Nanobody variants against ribosomal protein bL9

The target was large ribosomal subunit protein bL9: MQVILLENIGNLGGLGDTVEVKAGYGRNFLIPKGKAVPATKANVAEFEARRAELEKAAAEALAAAQARGEKLAEVGLVTIAANAGDEGKLFGSIGTRDIADAVTAAGCEIDKAEVRLPEGALRETGEHVVAVQVHPEVMIDVTVAVVPE

The starting nanobody, numbered sequentially along its chain, was: EVQLVESGGGVVQPGGSLRLSCAASGFTISSYNLYWYRQAAGIERELIASILAVGFTYYVDSVKGRFTISRDNSENTMYLQMNSLRAEDTGLYYCAAAEKYSHNDEDPNAADYWGQGTLVTVSS

Structure prediction before any mutation:
Amino acid sequence: MQVILLENIGNLGGLGDTVEVKAGYGRNFLIPKGKAVPATKANVAEFEARRAELEKAAAEALAAAQARGEKLAEVGLVTIAANAGDEGKLFGSIGTRDIADAVTAAGCEIDKAEVRLPEGALRETGEHVVAVQVHPEVMIDVTVAVVPE
Amino acid sequence: EVQLVESGGGVVQPGGSLRLSCAASGFTISSYNLYWYRQAAGIERELIASILAVGFTYYVDSVKGRFTISRDNSENTMYLQMNSLRAEDTGLYYCAAAEKYSHNDEDPNAADYWGQGTLVTVSS
């Protein structure tokens, strides 16, 4: 199926590009997530009529996200205390909410949904590099130190 | 407290019309993508219409031309105008809202907020 992208998607194209995608990917991911619309004649005409507005709004959102990212990078090391047993294994785990709360307390407000834990919650003491994605194009690595007690 | 509250459901004859409302509180809908889902008995919940924060709309084929989704940002409310209703339109209608950027690509129903649903019954 043909779709118009409403954001930059790395492997696929830029905002305003019309691209061919597998129909399942379009109907079950891109369209429901608001990343694209069907490239119907009406949608193409509406996008082109509003292209400058949409590009400006996207550039402003990116600029705001870049400013947030700079503040987030200034936070530095974030420390979380947790109960640990032998060999540094936690009795519980540190999830996205715990990390978002700790980073927020350290001076930069973030939402748990912006924290990326692709291998799941943290279960060990030590320093962990955790990606925080504040925009599709802006990702900041935050170092989280999980300490005993 | 974040809430989505649907209203406007009821019993209607085939060929009739209903207008559903979804009132949001605790957040501003203007920067959100908004959705209507429908769940018929024994069937998984399905997306039937969406309106993006930027204004583009999408409809599944079964409702295209009969249903119209709209939003009123000043009233913080989304609507679904349902015309030419059919027996197969019977079901529980949910509104949902998601921020512009996806948080979970693995769940096709991963909206940030969901309403409790309003029942629509189309009976002859």

All structures and effects on binding described here were computed, and none was measured in a laboratory.

1. When Tyr58Trp + Asn104Arg was modelled, it came out about level with the starting design, which remained the baseline. In CDR2, Tyr58 had rested against the target's Ile31 and Pro38, and tryptophan exchanged Pro38 for Pro32. In CDR3, position 104 traded a backbone hydrogen bond to target Lys33 for a salt bridge with target Asp111. The gains and losses may have cancelled.

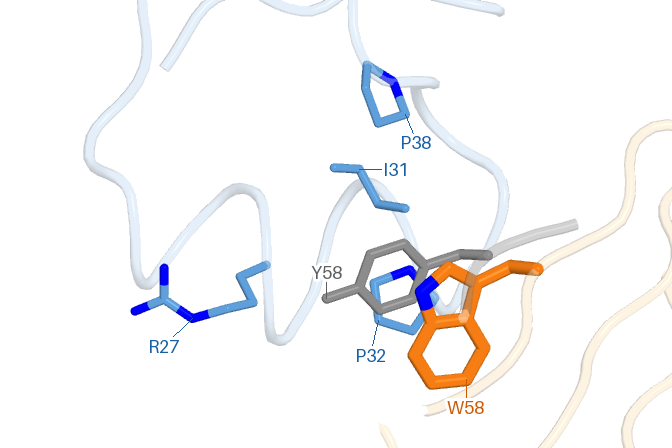
Tyr58Trp, with the old side chain in gray, the new one in orange, and target Arg27, Ile31, Pro32 and Pro38 in blue. These views use one predicted model apiece and draw its polar contacts as dashes; some don't hold up in repeat predictions, and the text doesn't count them.

2. Introduced into this binder, Tyr35Ile + His103Tyr + Asp105Leu greatly impaired predicted binding, and no reliable complex emerged. Tyr35, in CDR1, had lain against target Pro32 and hydrogen-bonded to its backbone, a bond that isoleucine's side chain cannot make. That loss was a plausible cause, although the CDR3 mutations, including one at the contact with target Phe29, could have contributed.

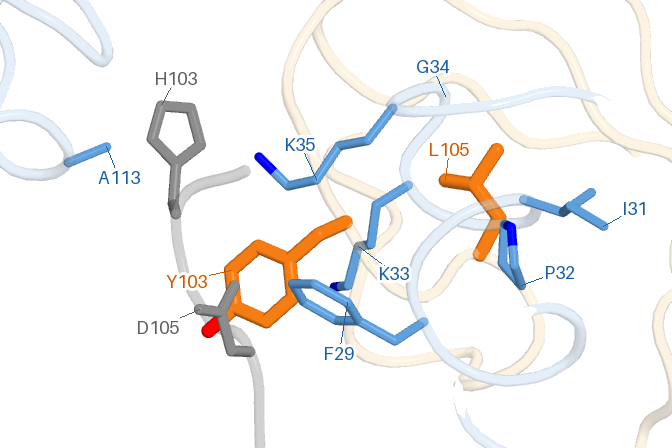
His103Tyr + Asp105Leu, superimposed on the earlier pose, with target Phe29, Lys33, Lys35 and Ala113.

3. Carrying Asn33Asp + Ser102Arg + Asp105Gly, the binder was essentially unchanged in predicted binding, and the baseline stayed. Arg102 sat near the like charge of target Arg68, and Gly105 only grazed target Phe29. Backbone hydrogen bonding to target Lys33 passed from the binder's Asn104 and Asp107 to Ala110, suggesting that CDR3 could rearrange at little cost.

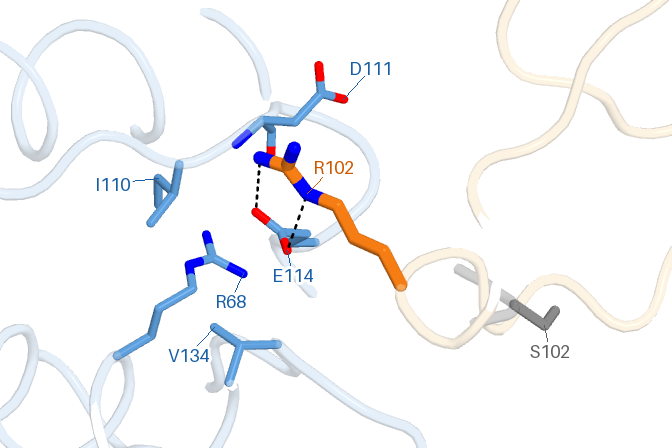
Ser102Arg, with the old binder superimposed on the new pose, near target Arg68, Asp111 and Glu114.

4. Asn33Thr + Val54Asp was predicted to fall far behind the baseline, and the binder could not be placed with confidence. Its Asn33 had made only glancing contact, whereas Val54, in CDR2, had leaned on target Leu54 and formed a backbone hydrogen bond to target Arg50. Putting a charge against leucine seemed the likelier problem.

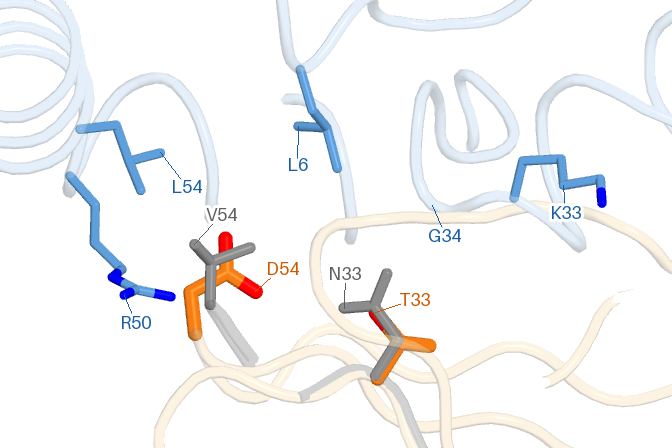
Asn33Thr + Val54Asp, superimposed on the earlier pose, with target Lys33, Gly34, Arg50 and Leu54.

5. Introducing Leu52Gln + Val54Asp + Tyr58Leu severely weakened modelled binding, leaving no dependable pose. These CDR2 positions had covered the target's Gly34, Leu54, Ile31 and Pro38. Making the aliphatic residues polar while removing an aromatic ring probably spoiled a largely nonpolar contact surface.

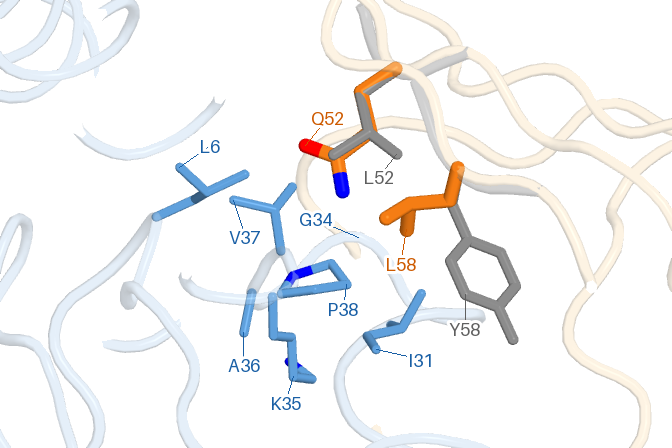
Leu52Gln + Tyr58Leu, superimposed on the earlier pose, with target Ile31, Gly34, Val37 and Pro38.

6. With His103Val + Asp107Tyr, the binder was greatly improved in predicted binding and became the baseline. His103 had merely brushed the target's Ala113 and Arg116. Val103 settled against target Glu114, Gln133, His135 and Pro136, with a backbone hydrogen bond to Arg116, and nearby binder Tyr101 reached target Ala58. Position 107 lost its backbone bond to target Lys33 and made no lasting contact. The compact valine therefore looked like the source of the gain, though it was not tried alone.

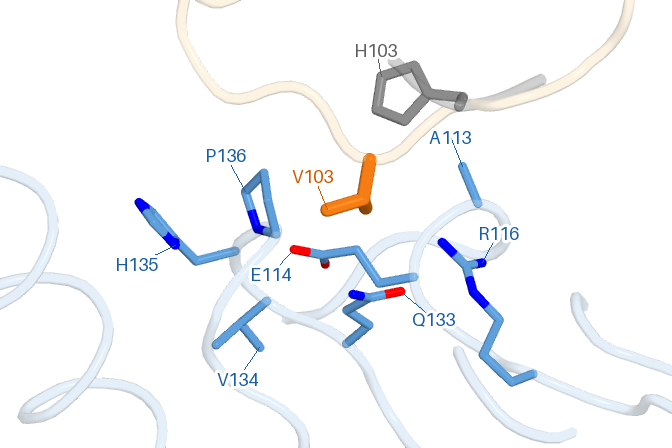
His103Val among target Glu114, Arg116, Gln133, His135 and Pro136.

7. Tyr101Asn + Ala110Arg came out behind the baseline in the prediction. In CDR3, Tyr101 had spanned the target's Ala58, Ala61, His135 and Pro136, but the smaller asparagine kept only His135, and binder Val103 lost target Gln133. Arg110 added target Pro32 to an existing contact with Lys33, apparently too little to compensate.

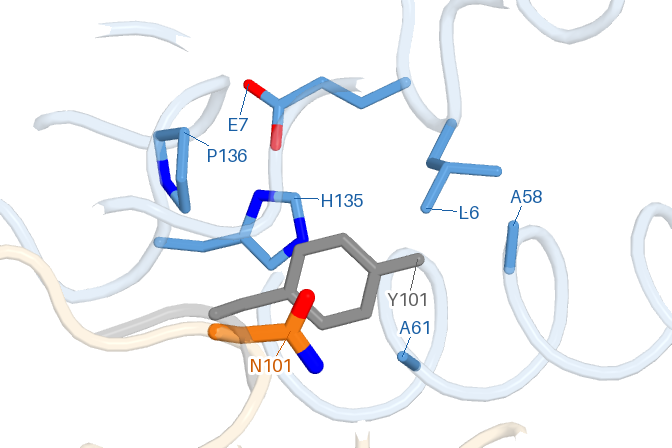
Tyr101Asn beside target Ala58, Ala61, His135 and Pro136.

8. Placed in this binder, Val54Phe + Phe56Thr + Val103Trp sharply reduced predicted binding, with no trustworthy pose. Phe56, in CDR2, had nestled among the target's Leu6, Val37, Asn43, Glu46, Phe47 and Leu54, a surface that threonine could hardly cover. Large rings replacing the valines may also have crowded their sites.

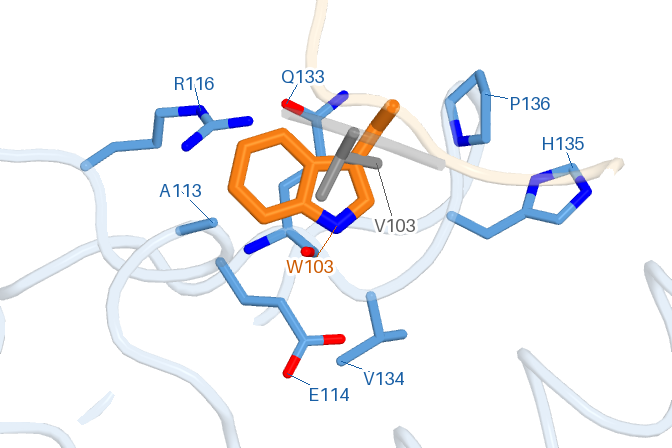
Val103Trp, superimposed on the earlier pose, with target Glu114, Arg116, His135 and Pro136.

9. Carrying Ala98Leu + Asn109Phe, the binder improved in computed binding, and both mutations entered the baseline. Neither CDR3 position had been in steady contact. Leu98 now reached target Lys33, while binder Ala110 stopped packing there, and Phe109 made no lasting contact. Lysine's long hydrocarbon stem can suit a nonpolar neighbor, which may explain the gain.

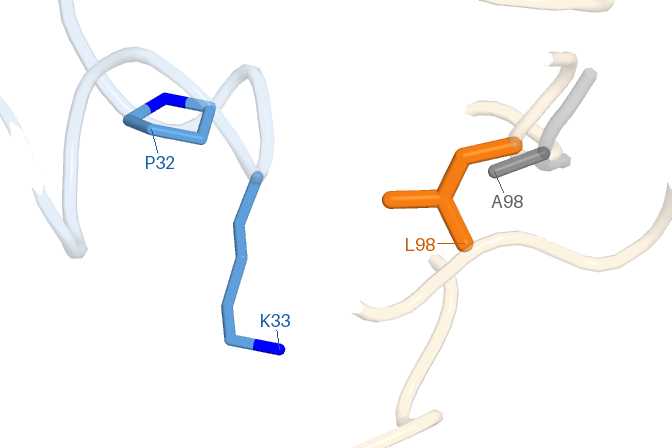
Ala98Leu beside target Pro32 and Lys33.

10. When Val54Asp + Leu98Trp was modelled, it finished far behind the baseline and gave no reliable complex. Every design containing Asp54 had fared this way, strengthening the suspicion that the site beside target Leu54 disfavored a carboxylate. Any cost of putting tryptophan against target Lys33 could not be separated out.

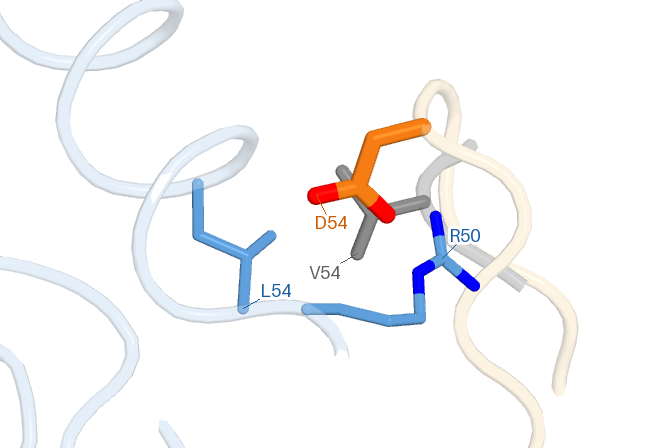
Val54Asp with target Arg50 and Leu54.

11. Introducing Lys100Gln + Tyr107Asp + Pro108Tyr improved predicted binding, and this design became the baseline. Unlike the proline, Tyr108 engaged the target, lying against Asn28 and Pro32. Both it and the restored Asp107 formed backbone hydrogen bonds to target Lys33, while binder Asn104 lost its own. Binder Asp105 also closed against target Phe29, Lys33 and Lys35. Position 100 stayed out of steady contact, so the benefit probably came from better seating of CDR3 around positions 105 to 108.

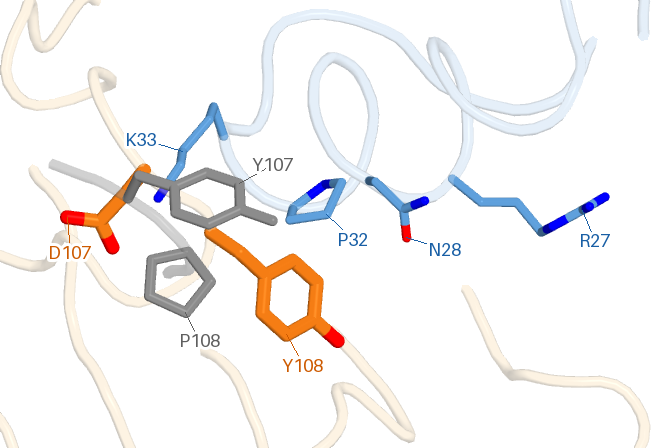
Tyr107Asp + Pro108Tyr with target Arg27, Asn28, Pro32 and Lys33.

12. With Leu52Glu + Val103Leu, the binder was greatly impaired in predicted binding. Glu52 kept target Gly34 and added Leu6 and Val37, but these nonpolar residues are poor partners for a charge. Leu103 occupied valine's site without the backbone hydrogen bond to target Arg116, and binder Tyr35 lost its bond to target Gly34. Touching more residues evidently did not ensure a better fit.

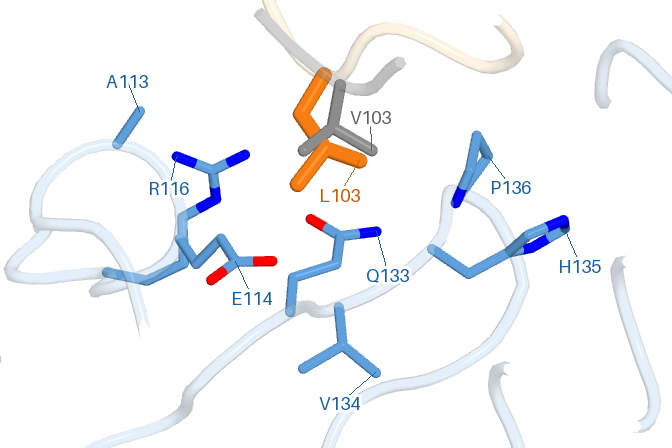
Val103Leu among target Glu114, Arg116, Val134, His135 and Pro136.

13. Val54Leu + Tyr58Phe + Val103His was predicted to trail the baseline by a wide margin. The conservative CDR2 mutations preserved their contacts. His103 kept the bond to target Arg116 and added one to the backbone of target Val134, but left Glu114 and Gln133. Binder Tyr101 lost target Glu7 and His135, and binder Tyr35 its bond to target Gly34. Histidine may have displaced CDR3, although the contacts did not fully explain so large a drop.

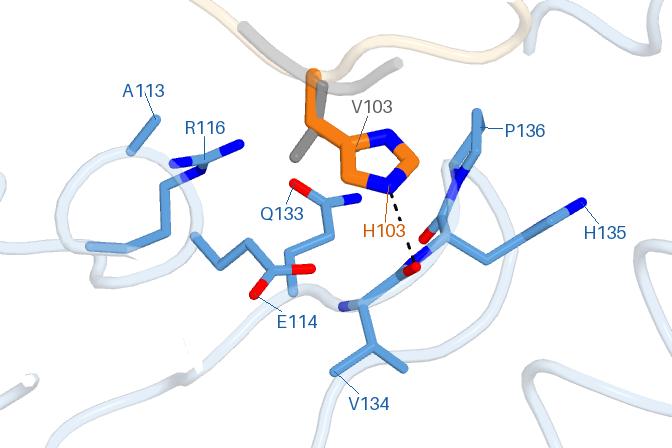
Val103His with target Glu114, Arg116, Gln133 and Val134.

14. In this binder, Asn104Glu + Ala110Gln strongly impaired modelled binding. Position 104 moved from target Ala113 to Lys33, and position 110 lost its backbone hydrogen bond to that lysine. Binder Asp105 withdrew from target Phe29 and Lys33, while the binder's Ser102, Glu106 and Phe109 found new contacts. This suggested that CDR3 had shifted into a less favorable arrangement.

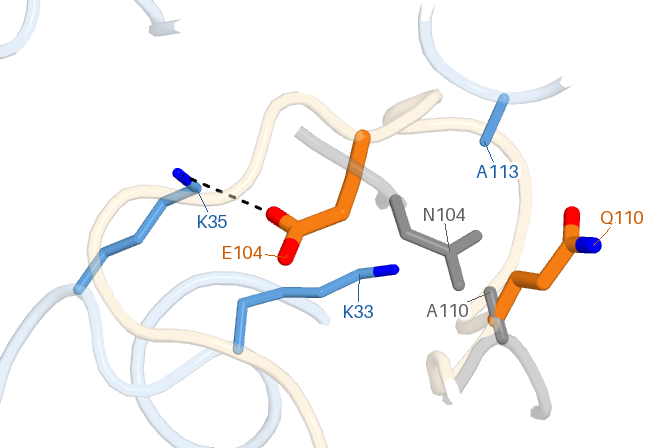
Asn104Glu + Ala110Gln with target Lys33, Lys35 and Ala113.

15. Carrying Leu98Asp + Asp105Gln, the binder was expected to bind less well than the baseline. Asp98 replaced leucine's packing with a salt bridge to target Lys33. Gln105 hydrogen-bonded to that lysine's backbone but gave up target Phe29 and a salt bridge with target Lys35. Binder Tyr108 also lost its backbone bond to target Lys33. The new charge pair apparently did not repay these losses.

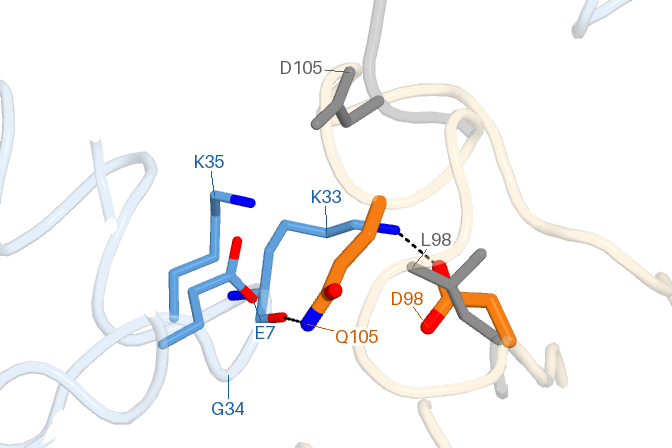
Leu98Asp + Asp105Gln, with the old binder superimposed on the new pose, near target Lys33, Gly34 and Lys35.

16. Phe56Gln + Val103Arg came out far behind the baseline in the prediction, without a credible pose. Glutamine removed the ring from the target patch around Leu6, Val37 and Phe47, while arginine put a long, charged side chain where valine had fitted beside target His135 and Arg116. Either mutation might have been enough.

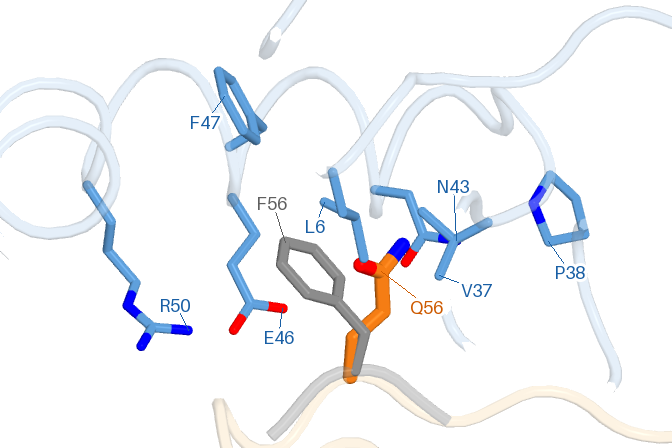
Phe56Gln, superimposed on the earlier pose, with target Leu6, Val37, Glu46 and Phe47.

17. Introducing Ser31Lys + Val103His weakened predicted binding relative to the baseline. Position 31, in CDR1, had no lasting contact before or after. His103 retained target Gln133 and Pro136 but lost Glu114, His135 and the hydrogen bond to Arg116, and the binder's neighboring Asn104 and Asp105 lost packing too. This again suggested that valine fitted the site better.

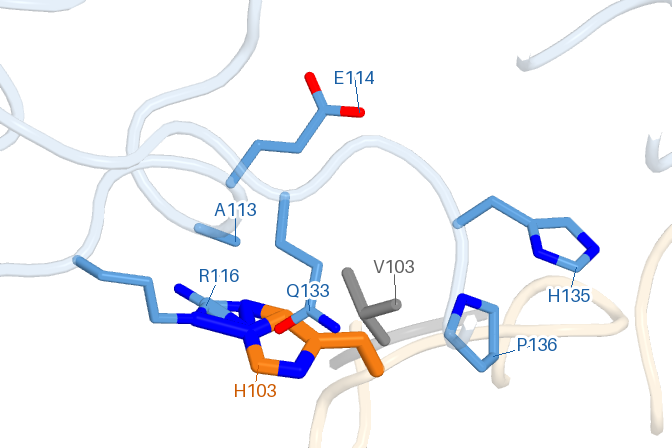
Val103His beside target Arg116, Gln133, His135 and Pro136.

The best overall was design 11, predicted to bind far better than the start and with a confidently modelled interface. It carried Ala98Leu + Lys100Gln + His103Val + Pro108Tyr + Asn109Phe, all in CDR3, with position 107 back at aspartate.

Its sequence was: EVQLVESGGGVVQPGGSLRLSCAASGFTISSYNLYWYRQAAGIERELIASILAVGFTYYVDSVKGRFTISRDNSENTMYLQMNSLRAEDTGLYYCAALEQYSVNDEDYFAADYWGQGTLVTVSS

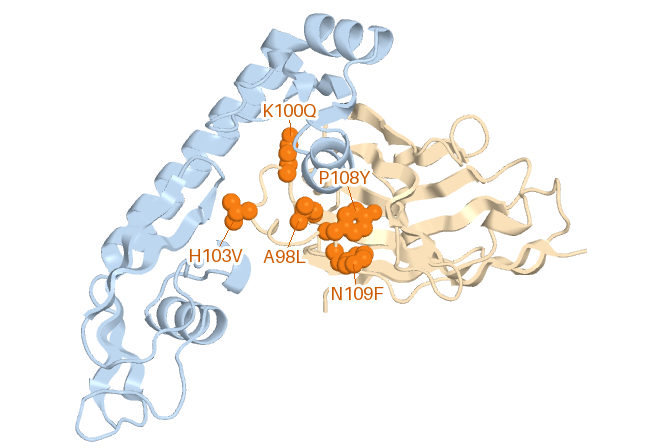
The whole final complex, with the target in pale blue, the binder in pale orange and the side chains that differ from the start as orange spheres.

Most lessons about single positions were inferences, because the mutations always came in groups. In CDR2, the predictions favored a largely nonpolar face: an aromatic Phe56 on the target patch around Leu6, Val37 and Phe47, aliphatic Leu52 and Val54 beside it, and a ring at position 58 against target Ile31. In CDR3, they favored a small, branched Val103 between target Glu114 and Pro136, with the binder's large Tyr101 bridging target Ala58 and His135.

Around the target's Pro32, Lys33 and Lys35, the preferred binder offered packing from Tyr35, framework Leu47, Leu98 and Tyr108, a hydrogen-bonding side chain at 35, backbone hydrogen bonds from CDR3 and a salt bridge from Asp105. Its Gln100 and Phe109 had no evident role at the interface. The predictions went against designs with polar or charged residues at binder positions 52, 54 or 56, anything larger in place of Val103, loss of the ring at 35 or 101, or long side chains replacing Ala110.